Mutating an antibody Fv against a phage J domain-containing protein

The target is a J domain-containing protein from an uncultured Caudovirales phage: MTPHELEDIYRAATALSRDRATDEVLRRMEQAYIEKWKMSHPDRGDDRDDAYRMVRAIGEFRNELTALAAEPTVTAFNRRLKRGP

The starting binder, with its heavy and light chains each numbered sequentially: VH: DVQLQESGPSLVKPSQTLSLTCSVTGDSITSKDWSWIRKFPGNRLEYMGYVDVGGNTYYNPSLKSRISITRDTSKNQYYLDLNSVTTEDTATYYCANLIGEYWGQGTLVTVSA VL: DIVLTQSPATLSVTPGNSVSLSCRASQSISSLFHWYQQKSHESPRLLIKFISNLESGIPSRFSGSGSGTDFTLSINSVETEDFGMYFCQQESYFPYTFGGGTKLEIK

Predicted complex (target, then binder):
Amino acid sequence: MTPHELEDIYRAATALSRDRATDEVLRRMEQAYIEKWKMSHPDRGDDRDDAYRMVRAIGEFRNELTALAAEPTVTAFNRRLKRGP
Amino acid sequence: DVQLQESGPSLVKPSQTLSLTCSVTGDSITSKDWSWIRKFPGNRLEYMGYVDVGGNTYYNPSLKSRISITRDTSKNQYYLDLNSVTTEDTATYYCANLIGEYWGQGTLVTVSA
Amino acid sequence: DIVLTQSPATLSVTPGNSVSLSCRASQSISSLFHWYQQKSHESPRLLIKFISNLESGIPSRFSGSGSGTDFTLSINSVETEDFGMYFCQQESYFPYTFGGGTKLEIK
Repeated sequence: MTPHELEDIYRAATALSRDRATDEVLRRMEQAYIEKWKMSHPDRGDDRDDAYRMVRAIGEFRNELTALAAEPTVTAFNRRLKRGP
Repeated sequence: DVQLQESGPSLVKPSQTLSLTCSVTGDSITSKDWSWIRKFPGNRLEYMGYVDVGGNTYYNPSLKSRISITRDTSKNQYYLDLNSVTTEDTATYYCANLIGEYWGQGTLVTVSA
Repeated sequence: DIVLTQSPATLSVTPGNSVSLSCRASQSISSLFHWYQQKSHESPRLLIKFISNLESGIPSRFSGSGSGTDFTLSINSVETEDFGMYFCQQESYFPYTFGGGTKLEIK
């Protein structure tokens, strides 16, 4: 990927991290899965754990987006590859 | 209701492998993600790692290749193996589900010659 | 690793008064941030999930707030059963980490 392509990606990430519609969608999805988690029975693992994993995935998306927006170089891409699940 | 209980030795010699068992009742071991967490003297908590429902494992880099977490679905148990222990591995070891809703009572493991 | 710094280390309070416990992250983290209580000779007990969501069975006098790097656990009208250790935890970046704890004790 060229330096210009990386710069375009960083600008797009900054725009998405500030986009109110994107933020609202993520917030609604996060809240919906938190509500599913709250309504699930603690002893029923699949639905409860799936809701938790969805909240975790949404948070990871926000974190990766913020990291990409803050990174002016290829280092942001390499940092993503080293993150755990 | 889900219950977890740690079992294993309370004393391990340096350079040996610390092996602990977490017995799970009230749910299938394959329905949740299961973790090991330890508390050092001085109240410092460390997240050691976990195994997900698919059997994939995730380990704290600070423990590197010393740690192994495994499951036995027929016994509804999961395990911690920590190789090459030193006195710095002396801690209370907890098993818990990933989300932290259920915890075992904790087991103190002392590493001493 | 993300460092969570809890302050104060010890908080003395008279029952009936309200308190706030602080947790600061070394970098911005997501909603994957939780609070635990641990009393002497007990296992940790989940209080609050995802910054502000009370776990089932936790009294409503507990509340959580914050974002980014700054998080707060508030206890309105502290009761005698609330004394003990409080830990914050982040699950935004692996390895997941805990704060050093705040001891809540009777004044």

Every structure and every change in binding here is a computational prediction, unconfirmed by measurement.

1. Problem: Do the light mutations I to E at position 29, F to Y at position 50, S to R at position 92 and Y to W at position 96 improve on the starting affinity? Solution: No, predicted affinity is poorer, and the start remains the incumbent. There, light F50 nestles against target I34, W37, Y52 and V55, while light Y96 and the light S92 backbone hydrogen-bond to target R56 and N63, respectively. The candidate cannot be placed reliably, so the cause is unclear.

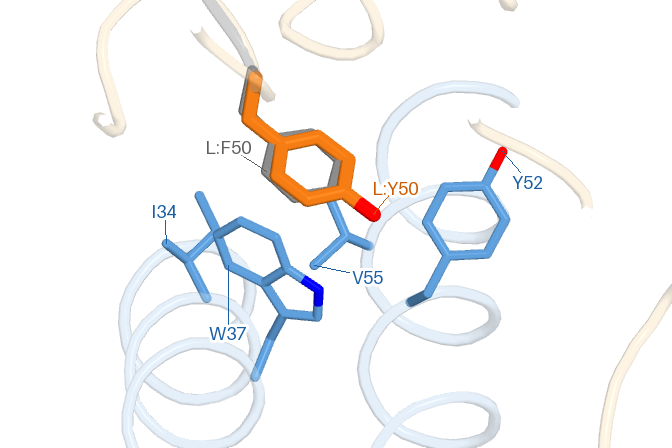
Light F to Y at position 50, overlaid on the earlier pose, with the old side chain gray, the new orange, and target I34, W37, Y52 and V55 blue. Dashes in these pictures mark polar contacts in a single prediction; the text counts only contacts that most of the models share.

2. Problem: Would heavy E to Q at position 101 and light F to R at position 50 compromise the binder's hold? Solution: Yes, a weaker hold is predicted. Glutamine lacks the charge that pairs heavy E101 with target R48, and arginine would bring charge into the hydrophobic patch around light F50. Either could hurt, though no dependable structure shows it.

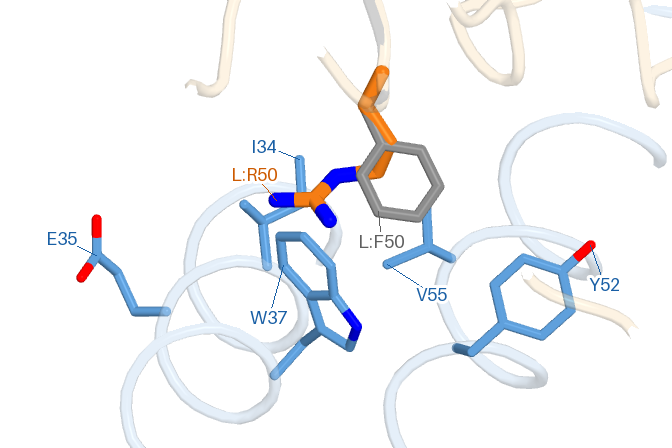
Light F to R at position 50, overlaid on the earlier pose beside target I34, E35, W37, Y52 and V55.

3. Problem: What are heavy G to K at position 54 and E to R at position 101 likely to do to binding? Solution: They are predicted to enhance it, making this the incumbent. Heavy position 101 trades target W37 and R48 for packing against P42 and a salt bridge to D43, while light S56 also meets target P42. These gains may outweigh the like charge of target R48 nearby. Heavy position 54 has no lasting contact before or after.

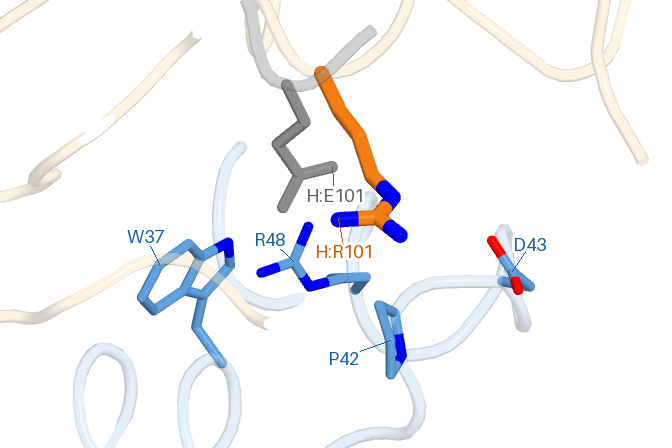
Heavy E to R at position 101, with target W37, P42, D43 and R48.

4. Problem: In which direction do heavy D to S at position 33 and light Y to H at position 96 push binding? Solution: Sharply downward, by prediction. Serine cannot keep the salt bridge from heavy D33 to target R53, and histidine may fall short of target R56, which light Y96 hydrogen-bonds. The new contacts are uncertain.

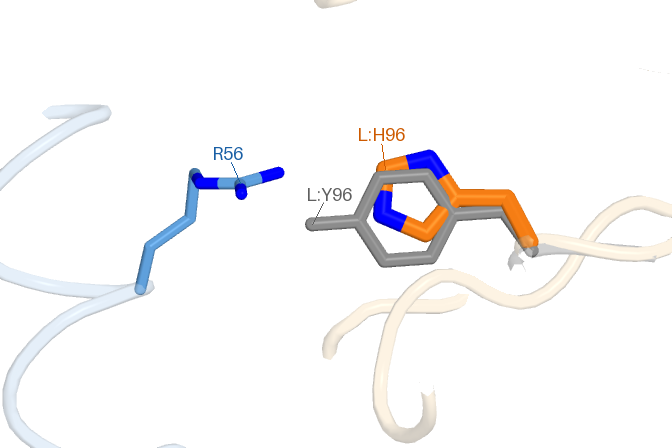
Light Y to H at position 96, overlaid on the earlier pose beside target R56.

5. Problem: Do heavy I to L at position 99 and light K to R at position 49 give better affinity than the incumbent has? Solution: No, computed affinity is poorer. Both keep their partners: target D49 and Y52 for the heavy residue, W37 and Y52 for the light. However, heavy L98 loses target Y52, heavy Y102 loses its bond to target D43, and light Y96 stops packing against target R56. Small shape changes apparently unsettle other contacts.

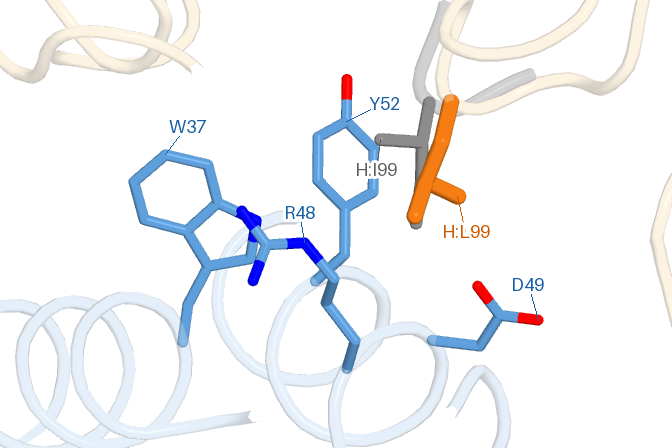
Heavy I to L at position 99, with target W37, R48, D49 and Y52.

6. Problem: Would heavy R to Y at position 101 and light L to R at position 32 compromise the hold? Solution: Yes, severely, in the prediction. Tyrosine forfeits the salt bridge to target D43. Light L32 lies against target V55 and R56, where arginine could be repelled, though the candidate yields no trustworthy pose to check.

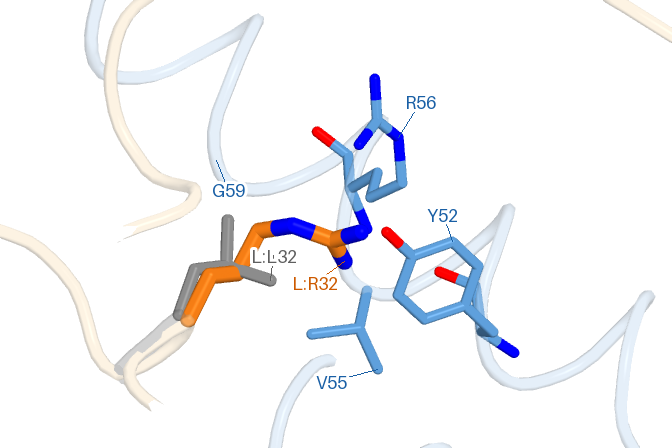
Light L to R at position 32, overlaid on the earlier pose beside target Y52, V55, R56 and G59.

7. Problem: What are heavy S to R at position 31 and L to M at position 98 likely to do? Solution: They enhance predicted binding, and both carry forward. Heavy S31 only grazes target D49 and R53, whereas the longer, positive arginine pairs with target D46. Flexible heavy M98 keeps target Y52 and adds R56. Light Y96 stops packing against that arginine, but heavy D33 gains a salt bridge to it, and heavy I99 reaches target R48. Either mutation may drive the gain.

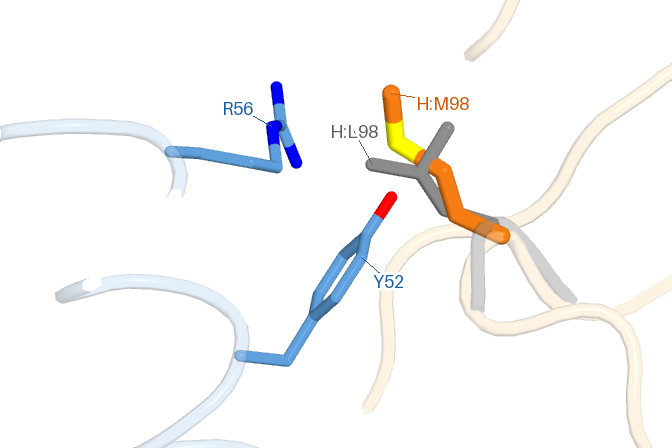
Heavy L to M at position 98, with target Y52 and R56.

8. Problem: Which way do light F to Y at position 50 and E to L at position 55 push binding? Solution: Far downward, as modelled, with no reliable placement. Leucine cannot replace the salt bridge from light E55 to target R48, and an added hydroxyl may suit the hydrophobic surroundings of light F50 poorly.

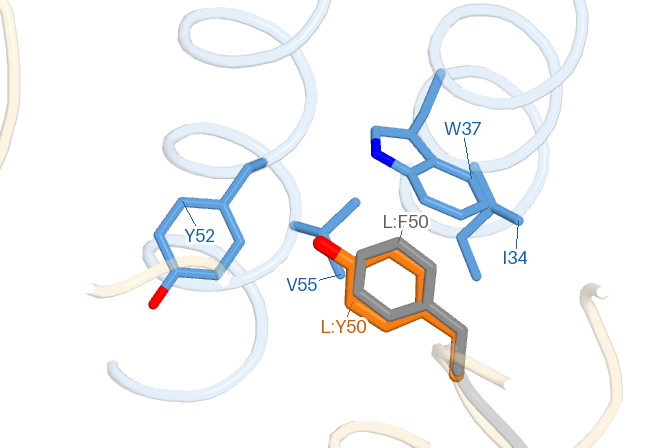
Light F to Y at position 50, with target I34, W37, Y52 and V55.

9. Problem: Do heavy I to V at position 99 and Y to E at position 102 give better affinity? Solution: No, predicted affinity is much poorer. Heavy I99 spans target R48, D49 and Y52, but the smaller valine reaches only Y52. Heavy E102 loses the tyrosine's hydrogen bonds to target D43 and the P42 backbone. The salt bridge from heavy R101 to target D43 also breaks, perhaps because the new acid repels that loop.

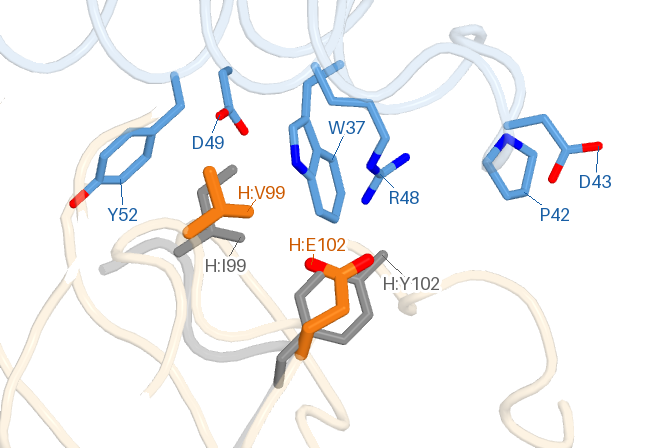
Heavy I to V at position 99 and Y to E at position 102, with target W37, P42, D43, R48, D49 and Y52.

10. Problem: Would light L to R at position 32 and F to I at position 50 compromise the hold? Solution: Yes, a far weaker hold is expected. The new arrangement is unresolved, but arginine would put positive charge beside target R56, and isoleucine lacks the flat ring that meets target W37 and Y52.

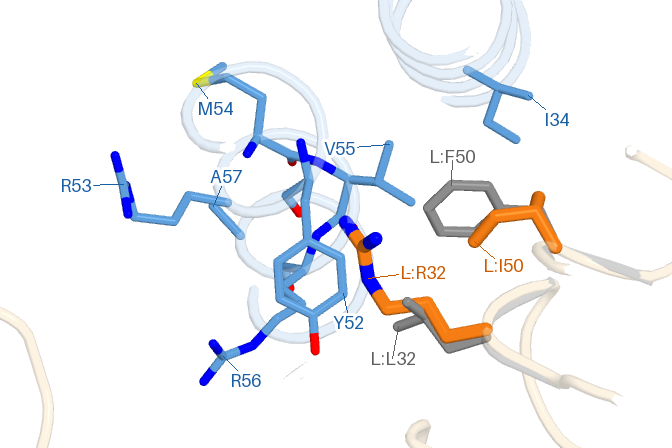
Light L to R at position 32 and F to I at position 50, overlaid on the earlier pose beside target I34 and Y52 through A57.

11. Problem: What are light S to N at position 92 and F to P at position 94 likely to do? Solution: They enhance computed binding, and this candidate becomes the incumbent. Light position 92 keeps its backbone bond to target N63, and light position 94 still lacks a stable contact. Light S31 gains packing against target E30, while some contacts with target K38, R56 and N63 disappear. These shifts do not explain the gain.

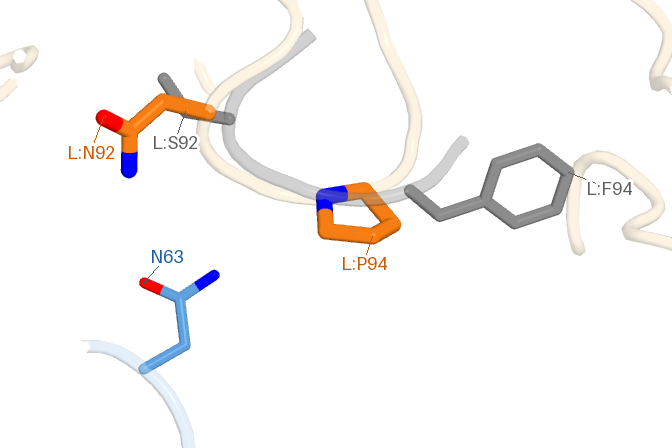
Light S to N at position 92 and F to P at position 94, with target N63.

12. Problem: In which direction do heavy V to T at position 53 and light Y to S at position 93 push binding? Solution: Nowhere much; predicted binding is about equal, and the incumbent stays. Heavy T53 largely gives up valine's contact with target R53, while light S93 replaces packing against target N63 with a hydrogen bond. The bond to target E30 passes from light S31 to S30. These exchanges may cancel.

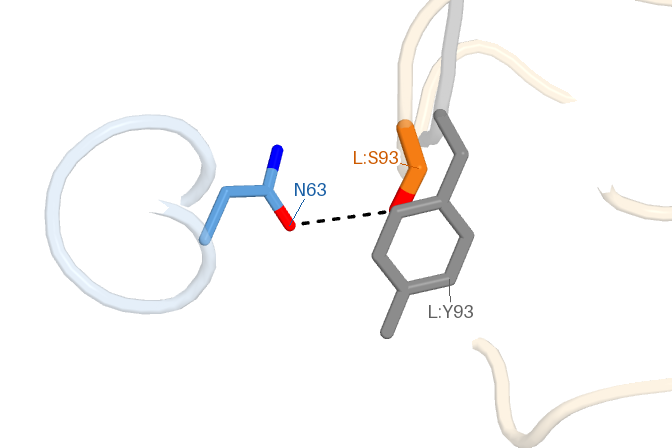
Light Y to S at position 93, with target N63.

13. Problem: Does heavy V to G at position 53, with light E to D at position 55, Y to L at position 93 and Y to F at position 96, give better affinity? Solution: Yes, predicted affinity is better, and all four are kept. Light D55 preserves the salt bridge to target R48, and light L93 still rests against target N63. Heavy G53 leaves target R53, light F96 cannot hydrogen-bond to target R56, and light S30 replaces S31 at target E30. The lost contacts seem dispensable, but the improvement is unexplained.

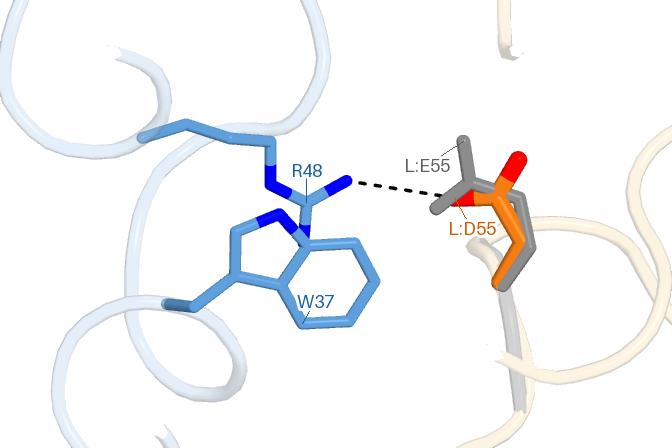
Light E to D at position 55, with target W37 and R48.

14. Problem: Would heavy D to Y at position 33 and Y to D at position 102 compromise the hold? Solution: Yes, the modelled hold weakens greatly. Although no credible complex emerges, the first mutation removes the acid paired with target R53, and the second replaces a hydrogen-bond partner of target D43 with a potentially repellent charge.

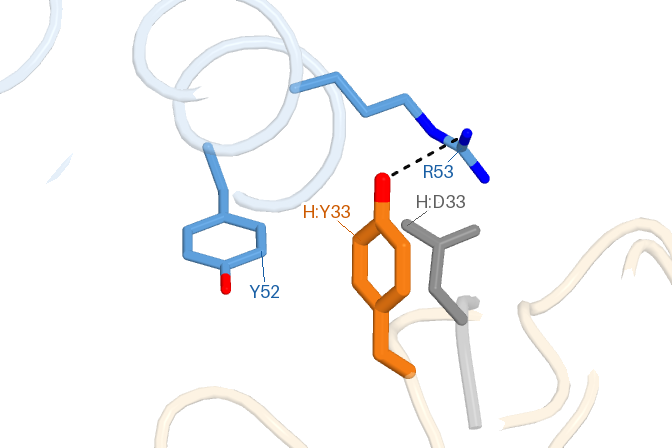
Heavy D to Y at position 33, overlaid on the earlier pose beside target Y52 and R53.

15. Problem: What are heavy R to V at position 101 and light N to E at position 53 likely to do? Solution: They are predicted to diminish binding. Light E53 engages target I34 and K38 more closely than asparagine does. However, heavy V101 loses target P42 and D43, and heavy Y102 also loses its bond to D43, which probably outweighs that gain.

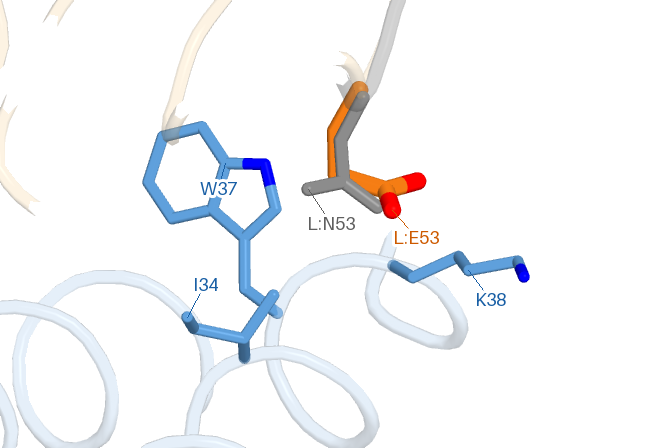
Light N to E at position 53, with target I34, W37 and K38.

The best design is candidate 13, which also carries the mutations of candidates 3, 7 and 11 and is predicted to bind far better than the start: VH: DVQLQESGPSLVKPSQTLSLTCSVTGDSITRKDWSWIRKFPGNRLEYMGYVDGKGNTYYNPSLKSRISITRDTSKNQYYLDLNSVTTEDTATYYCANMIGRYWGQGTLVTVSA VL: DIVLTQSPATLSVTPGNSVSLSCRASQSISSLFHWYQQKSHESPRLLIKFISNLDSGIPSRFSGSGSGTDFTLSINSVETEDFGMYFCQQENLPPFTFGGGTKLEIK

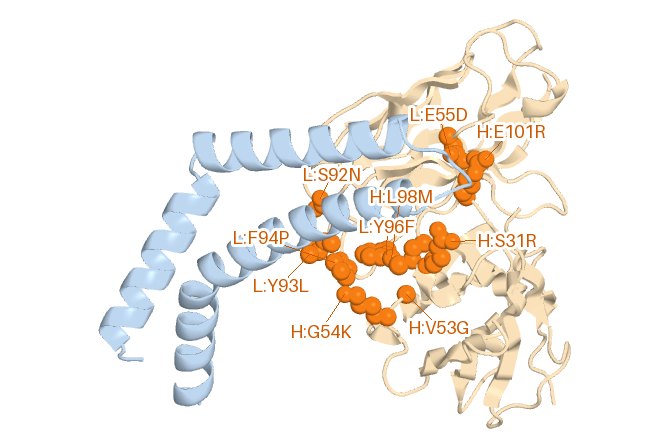
The final complex, with the target pale blue, the binder pale orange and side chains that differ from the start as orange spheres.

What does this target want? Mutations always come in groups here, so each preference is an inference. The predictions favor a hydrophobic center: light F50 against target I34, W37, Y52 and V55, light L32 against target V55 and R56, and heavy M98 and I99 against target Y52. Around it they favor complementary charges: heavy R31 for target D46, heavy R101 for target D43, heavy D33 for target R53, and an acid at light position 55 for target R48. Heavy Y102 adds hydrogen bonds to the target loop at P42 and D43, while light position 93 tolerates varied side chains.

The predictions disfavor candidates that replace light F50, even with tyrosine, reshape heavy I99, put arginine at light position 32 or put an acid at heavy position 102. The same goes for those that leave heavy position 33, heavy position 101 or light position 55 uncharged.